The target was a glyoxalase from Rhodococcus, and the starting design was a 66-residue minibinder.

Target sequence: MSHFPGLSHVAVTVSDVAASTEWYSRLFDASPVLDEDEESGNYHHTVFALDGGMLFGLHTHGDAQVSGAFDEKRTGVDHIAFGCTQDDLASWVSTLDRLGIAHSGIEHAHYGSGISFRDPDNIALEFFAAPA

Starting design: SPNYTPAERAQRIKELRIAVLVHQYRLNTLARYAPGGKMDKKHKERAAEITPMLEAAQAELREVLQ

This is the structural model for those sequences.
Amino acid sequence: MSHFPGLSHVAVTVSDVAASTEWYSRLFDASPVLDEDEESGNYHHTVFALDGGMLFGLHTHGDAQVSGAFDEKRTGVDHIAFGCTQDDLASWVSTLDRLGIAHSGIEHAHYGSGISFRDPDNIALEFFAAPA
Amino acid sequence: SPNYTPAERAQRIKELRIAVLVHQYRLNTLARYAPGGKMDKKHKERAAEITPMLEAAQAELREVLQ
């Protein structure tokens, strides 16, 4: 019986990679593990290592890039959620407040709890904790 | 392989796993963004620069894990 693999990495296209690199560095409290212009392909990628070895990439595409902010109602990615525990949620609220990042506060439901927020391109992000 | 303490070995393993992932990411992105799915001379030369870095990280990781 085969199992479908988990995610190895995800990448988002950003409008200003320097600004987004700074923003995600503050959020992740980490430096990128890769931050380079790849001139051979006319793109930039900045990569962070998240817990468990998953990689989170910030990409640009040079002249081929399509402009515009993220909108979850456009066909594509709707949101990205980072998994944590219920006990961690208050700490994440404090972190978002300290960073000056607007957010929903902790929203509780029977299936779990979440905090919603936006990156600099309006990409929908979330901390999500399953019930204890 | 070097004579690591348990903590030093664990830290080196972590660093090497990240290095492997990073170089794999670089090669994968280079191939994915090749125009028309076909690497030109510049992409091939860049892949040839990155490949030994990946191989060196993999080789050292195998050595440390023994």

The binder laid its first helix across the target's strands. At one end, binder I18, L21 and V22 covered target V33, L34 and G53. Further along, binder Y25, T29 and Y33 met a patch rich in histidines, including target H9, Y43, H45, H59 and H61. Binder R26 and, from the second helix, R46 faced an acidic edge formed by target E36 and E38.

All structures and outcomes described here were computed, and none was measured experimentally. Each mutant was compared with the parent, the best design up to that point, and edits always refer to binder positions.

## Mutant 1

The edits were L21->I and R46->L. The leucine had rested on target G53, and the arginine had formed salt bridges with target E36 and E38. Computed binding went down sharply. No reliable pose emerged, and the parent was kept. Removing a positive charge from the acidic edge was a plausible cause, although the isoleucine may have contributed.

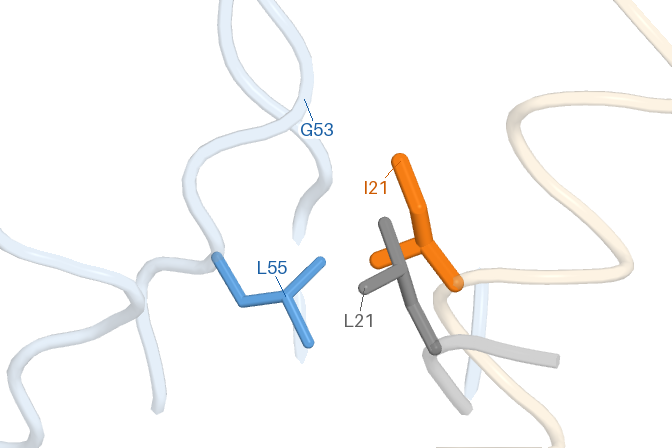
L21->I near target G53 and L55, with the old side chain in gray, the new one in orange and target residues in blue. In every panel, a dashed line is a polar contact in that particular model; a bond that most other predictions lack is treated as absent in the text.

## Mutant 2

T29->Y replaced a threonine lying against target Y43 and H45. The calculation disfavored this mutant, and it was dropped. The tyrosine also reached target H59, but binder Y33 lost its hydrogen bond to that histidine, suggesting that the added ring disturbed its neighbor.

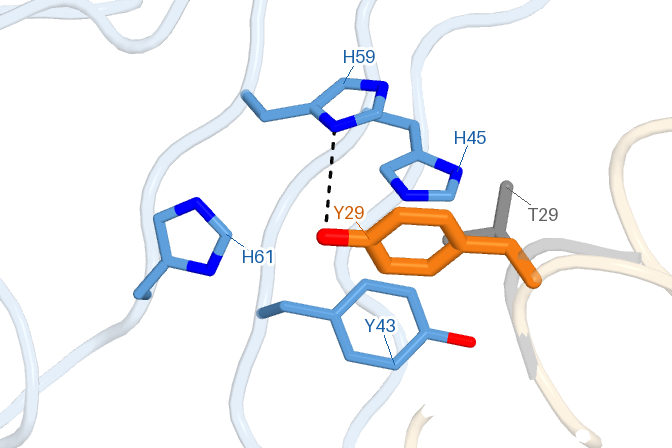
T29->Y with target Y43, H45, H59 and H61.

## Mutant 3

L30->Y changed a residue that packed against target E38 and made a backbone hydrogen bond with target Y43. The mutant was expected to be a much weaker binder and was discarded. It could not be placed with confidence, perhaps because a rigid ring did not fit the leucine's space.

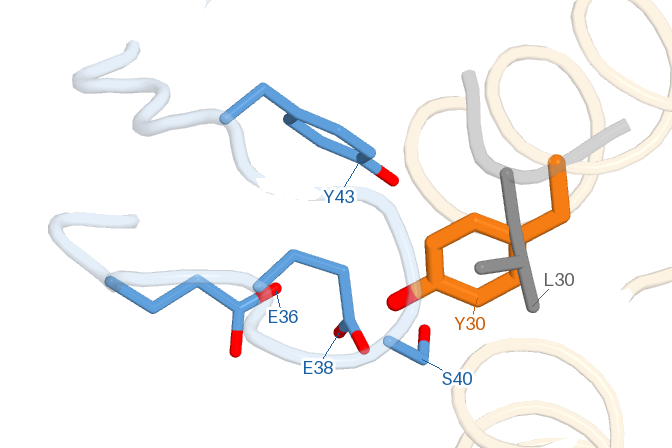
L30->Y, overlaid on the parent's pose, with target E36, E38, S40 and Y43.

## Mutant 4

L21->K was paired with M53->E. Binder L21 had touched target G53, while binder M53 had no lasting target contact. Computed binding went up, and this mutant became the parent. The lysine hydrogen-bonded to the backbone of target G53, which a leucine side chain cannot do, and the glutamate stayed off the interface. The new bond was the likelier explanation, though the edits were not separated.

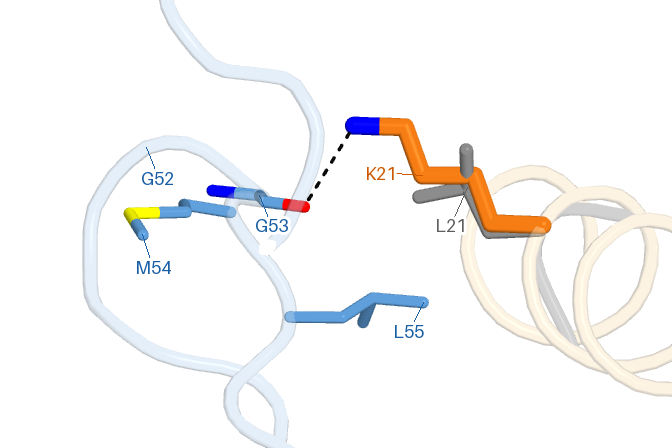
L21->K with target G52, G53, M54 and L55.

## Mutant 5

Y25->L replaced a tyrosine that contacted target H9, H45, V47 and L55 and hydrogen-bonded to H59. Computed binding was essentially unchanged, so the parent stayed. The leucine retained target H9, V47 and L55, and binder Y33 lost its hold on H59. New contacts from binder I18 to target A49 and binder K21 to target S8 may have compensated.

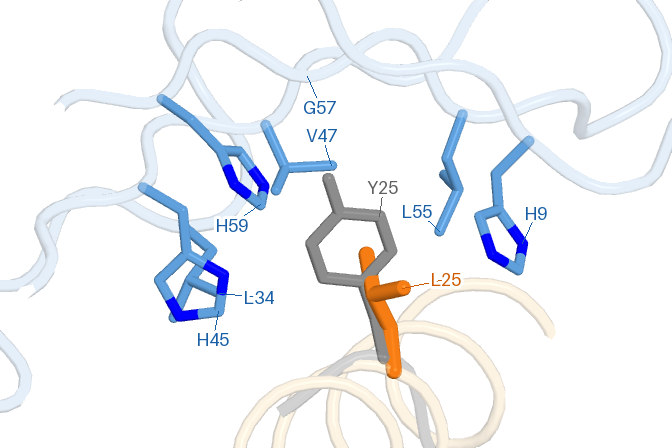
Y25->L with target H9, L34, H45, V47, L55, G57 and H59.

## Mutant 6

The edits were V22->I, at a contact with target V33 and L34, and K42->F, at a contact with target S40. The calculation strongly disfavored the pair, and neither was kept. With no dependable pose, the cause was unclear; extra bulk at position 22 or lost charge near the acidic edge could each have mattered.

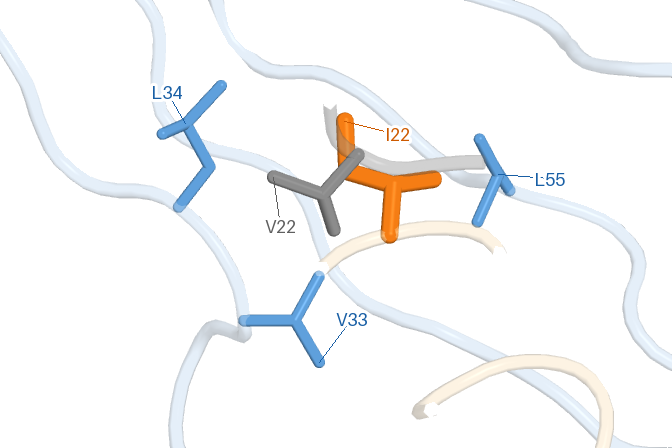
V22->I with target V33, L34 and L55.

## Mutant 7

L30->M altered the leucine that met target E38 and Y43. The mutant was expected to bind about as well as the parent, which was retained. Methionine preserved both the packing and the backbone hydrogen bond, presumably because it is flexible, nonpolar and close to leucine in size.

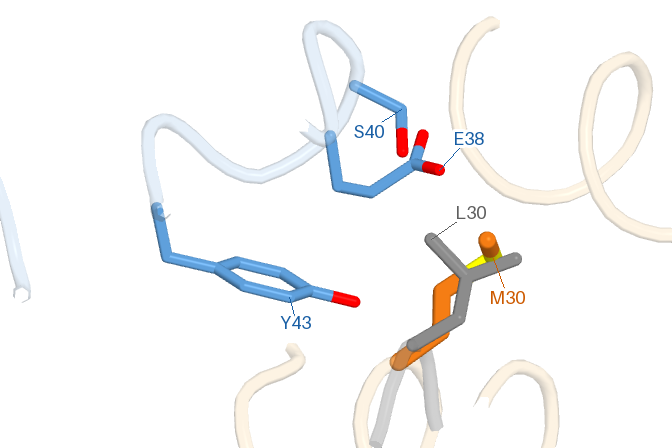
L30->M with target E38, S40 and Y43.

## Mutant 8

A7->E, T29->D and R46->K were made together. Binder A7 lay away from the target, T29 touched target Y43 and H45, and R46 paired with target E36 and E38. The result was expected to be a stronger binder, and all three edits were carried forward. The aspartate kept the threonine's packing and added a hydrogen bond to target H45. The lysine held the salt bridge to target E38 but not E36, and binder E7 made no steady contact. A carboxylate is a good partner for histidine, so D29 may have helped, but its effect was not isolated here.

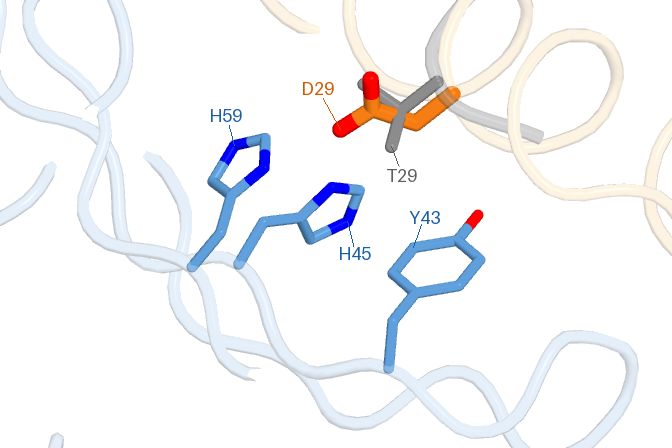
T29->D with target Y43, H45 and H59.

## Mutant 9

R26->P replaced an arginine that lay on target L34 and formed a salt bridge with E36. Computed binding fell steeply, and the edit was rejected. The proline only grazed the target, the binder shifted, and its I18 and L30 came away from target V33 and E38. Proline removed the charge and, lacking a backbone NH, probably distorted the helix too.

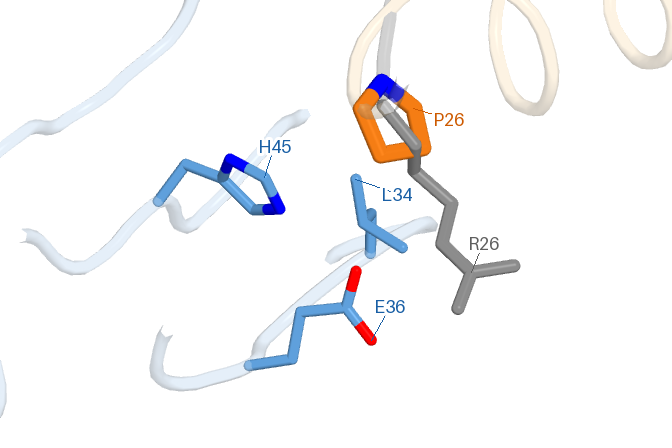
R26->P with target L34, E36 and H45.

## Mutant 10

This mutant combined Y25->N, L30->H and Y33->H. Binder Y25 had spanned target H9, H45, V47, L55 and H59; L30 had met target E38 and Y43; and Y33 had lain against target Y43, H59 and H61. The combination was heavily disfavored by the calculation and was set aside. No trustworthy pose was found, possibly because the more polar replacements gave up too much packing at once.

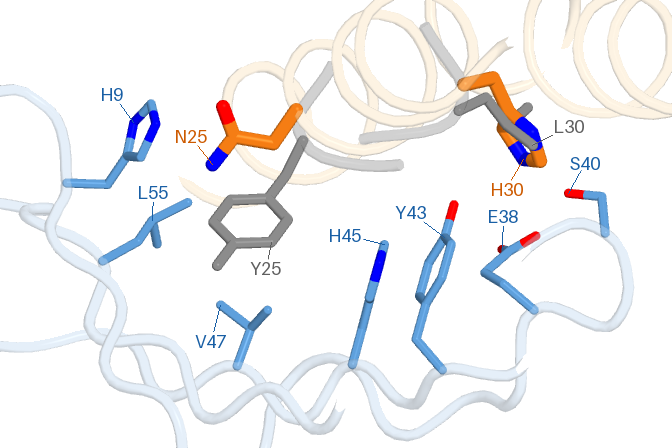
Y25->N and L30->H with target H9, E38, S40, Y43, H45, V47 and L55.

## Mutant 11

H43->A shortened a second-helix residue that hydrogen-bonded to the side chain and backbone of target S40. The calculation favored this mutant, making it the new parent. The alanine hardly reached the serine, but binder D40 now hydrogen-bonded to it, binder P35 settled on target G41, and binder K42 formed a salt bridge with target E39. Removing the histidine apparently let its neighbors fit this target loop better.

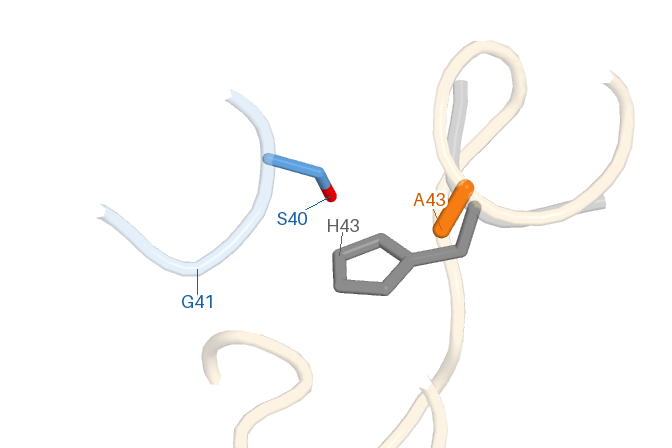
H43->A with target S40 and G41.

## Mutant 12

Y33->A removed a ring that packed against target Y43, H59 and H61 and hydrogen-bonded to H59. A much weaker binder was expected, and the parent stood. The alanine touched only target Y43, and the recently gained contacts with target E39, S40 and G41 disappeared. The tyrosine thus seemed both to cover the histidines and to position the adjoining binder loop.

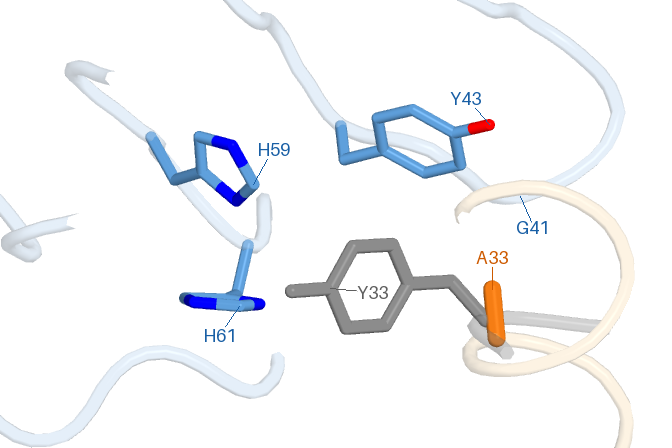
Y33->A with target G41, Y43, H59 and H61.

## Mutant 13

The edits were N28->Y, D29->Q and Y33->F. Binder N28 had brushed target H9, while D29 and Y33 had hydrogen-bonded to target H45 and H59, respectively. Computed binding went down, and none was adopted. The new tyrosine found no stable partner, the glutamine kept the bond to target H45, and the phenylalanine lost target H59. The missing hydroxyl or the missing negative charge could have been responsible.

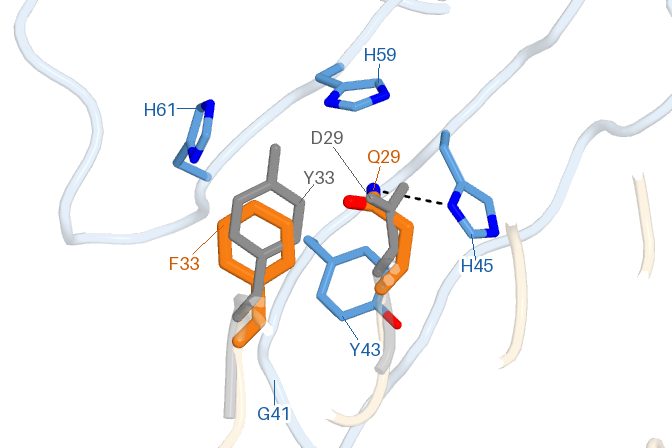
Y33->F and D29->Q with target G41, Y43, H45, H59 and H61.

## Mutant 14

Y25->M and D29->N changed the residues hydrogen-bonded to target H59 and H45, respectively. This mutant was expected to be a weaker binder and was not kept. The methionine touched only target H9, V47 and L55, while the asparagine still bonded to H45. Leucine had been tolerated at position 25 with the same contacts, which hinted that the aspartate's charge mattered, although that comparison involved an earlier parent.

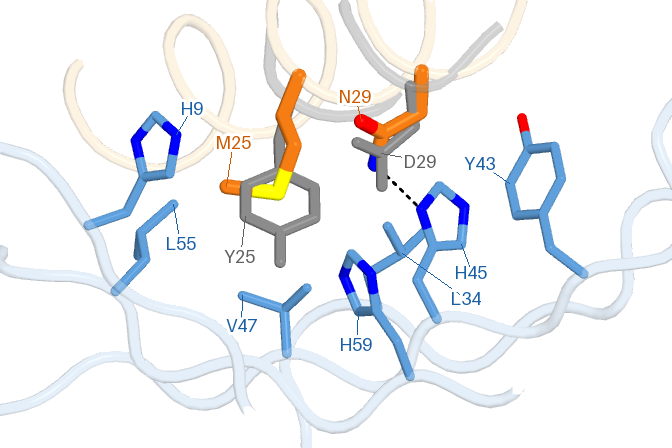
Y25->M and D29->N with target H9, L34, Y43, H45, V47, L55 and H59.

## Mutant 15

L30->T replaced the leucine lying by target E38 and Y43. Computed binding dropped markedly, leaving the parent in place. The threonine scarcely reached target Y43, and binder Y25, D29 and P35 each lost packing. A short, beta-branched side chain probably could not fill the space that leucine and methionine had occupied.

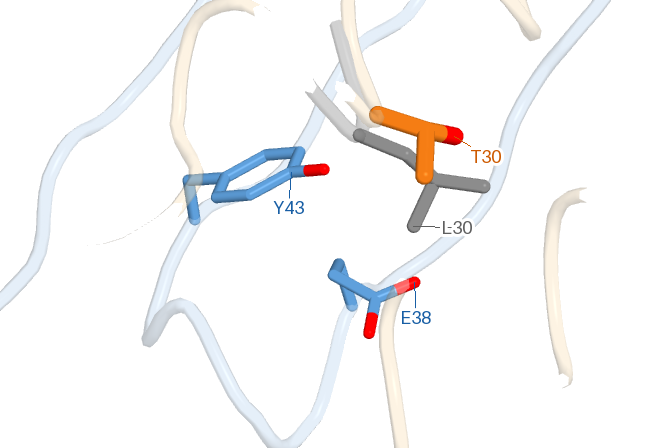
L30->T with target E38 and Y43.

## Mutant 16

K21->R, D40->N and K42->E were combined. Binder K21 had bonded to the backbone of target G53, binder D40 to target S40, and binder K42 to target E39. The calculation had no clear preference, and the parent was retained. The arginine added hydrogen bonds to target S8, whereas the asparagine nearly lost target S40 and the glutamate sat near like charges on target E38 and E39. Gains and losses may have canceled.

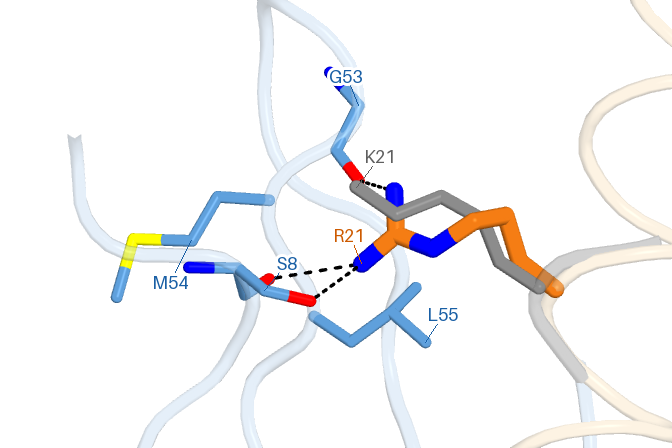
K21->R with target S8, G53, M54 and L55.

## Mutant 17

The edits were V22->I, Y25->L and Y33->H. The valine had covered target V33 and L34, and both tyrosines had packed in the histidine patch and bonded to target H59. The mutant was strongly disfavored by the calculation and was abandoned. The isoleucine gained target V47, the leucine kept only target H9 and V47, and the histidine preserved its packing without the hydrogen bond. Losing both bonds to target H59 was an incomplete explanation, since mutant 5 had tolerated that; the isoleucine or the smaller ring may have added to the cost.

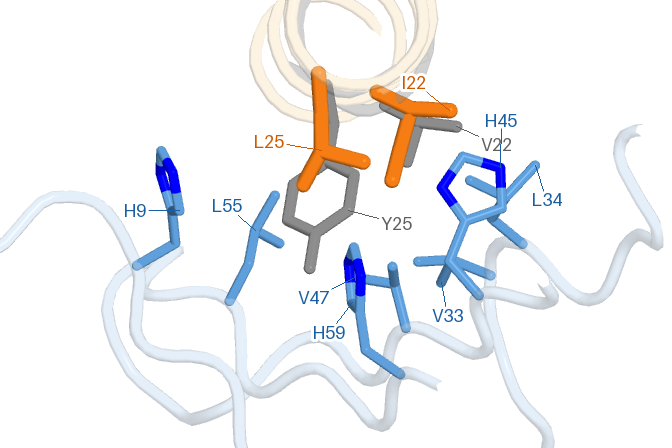
Y25->L and V22->I with target H9, V33, L34, H45, V47, L55 and H59.

## Mutant 18

D29->G removed the side chain that packed on target Y43 and H45 and hydrogen-bonded to H45. Computed binding declined, so the aspartate stayed. Only a backbone hydrogen bond with target Y43 was seen at this position. The lost side-chain contacts, along with glycine's tendency to loosen helices, probably accounted for the result.

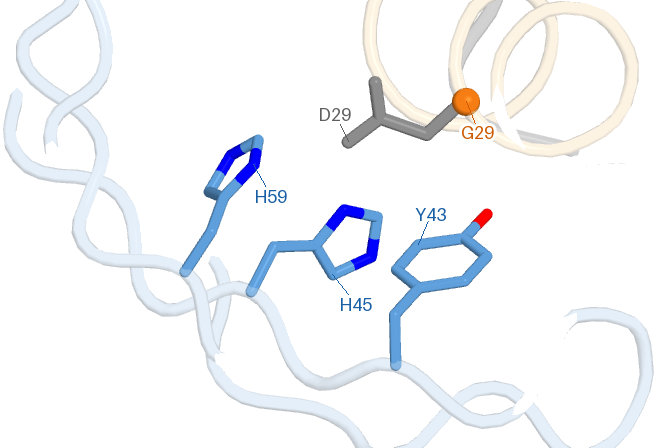
D29->G with target Y43, H45 and H59.

## Mutant 19

N28->H, L30->A and K42->R replaced residues that had, in turn, grazed target H9, met target E38 and Y43, and paired with target E39. The mutant was expected to be a far weaker binder and was not adopted. The histidine made no lasting contact, the alanine left target E38, and the arginine bonded to the backbone of target E39 in place of the salt bridge. Binder Y33 also lost its bond to target H59. Given the result with threonine, shortening position 30 was the main suspect.

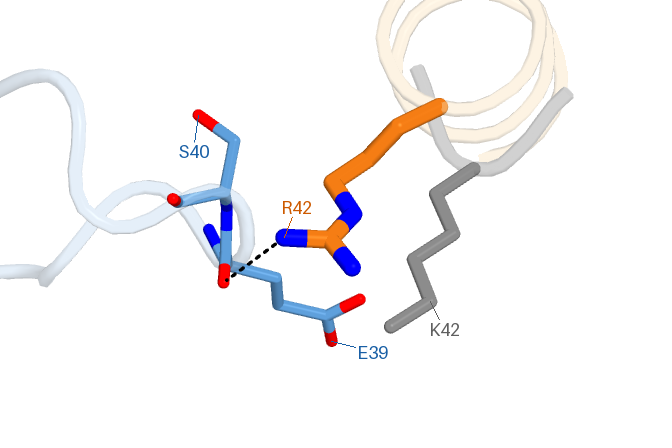
K42->R with target E39 and S40.

## Final design

The best design was mutant 11, carrying A7->E, L21->K, T29->D, H43->A, R46->K and M53->E. It had a confidently modelled interface and was expected to be a much stronger binder than the starting design.

Final sequence: SPNYTPEERAQRIKELRIAVKVHQYRLNDLARYAPGGKMDKKAKEKAAEITPELEAAQAELREVLQ

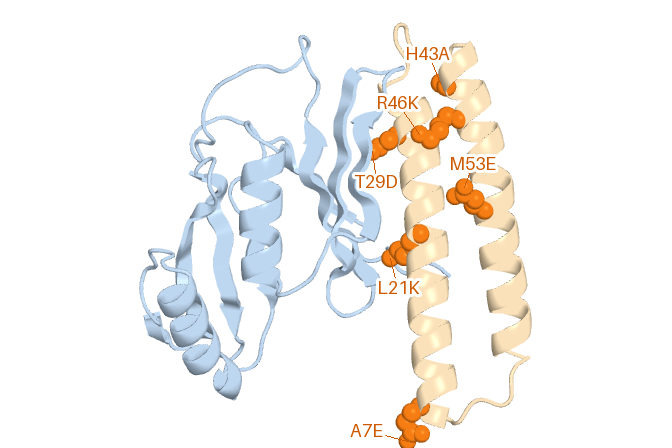
The whole final complex, with the target in pale blue, the binder in pale orange and side chains that differ from the start as orange spheres.

The predictions favored a helix anchored by tyrosine at binder position 33, against target Y43, H59 and H61, and by leucine or methionine at position 30, against target E38. Between these and the nonpolar I18 and V22, which covered target V33, A49 and L34, the best design placed aspartate at binder position 29 to bond with target H45 and tyrosine at 25, where leucine was also tolerated. A long, basic side chain at binder position 21 suited the backbone of target G53.

Along the target's acidic edge, the favored design carried positive charges at binder positions 26, 42 and 46, though the evidence for 42 was weak. Alanine at binder position 43 appeared to let the binder settle on target E39, S40 and G41. The predictions argued against proline at binder position 26, tyrosine or glycine at 29, short or aromatic residues at 30, and removing the ring at 33.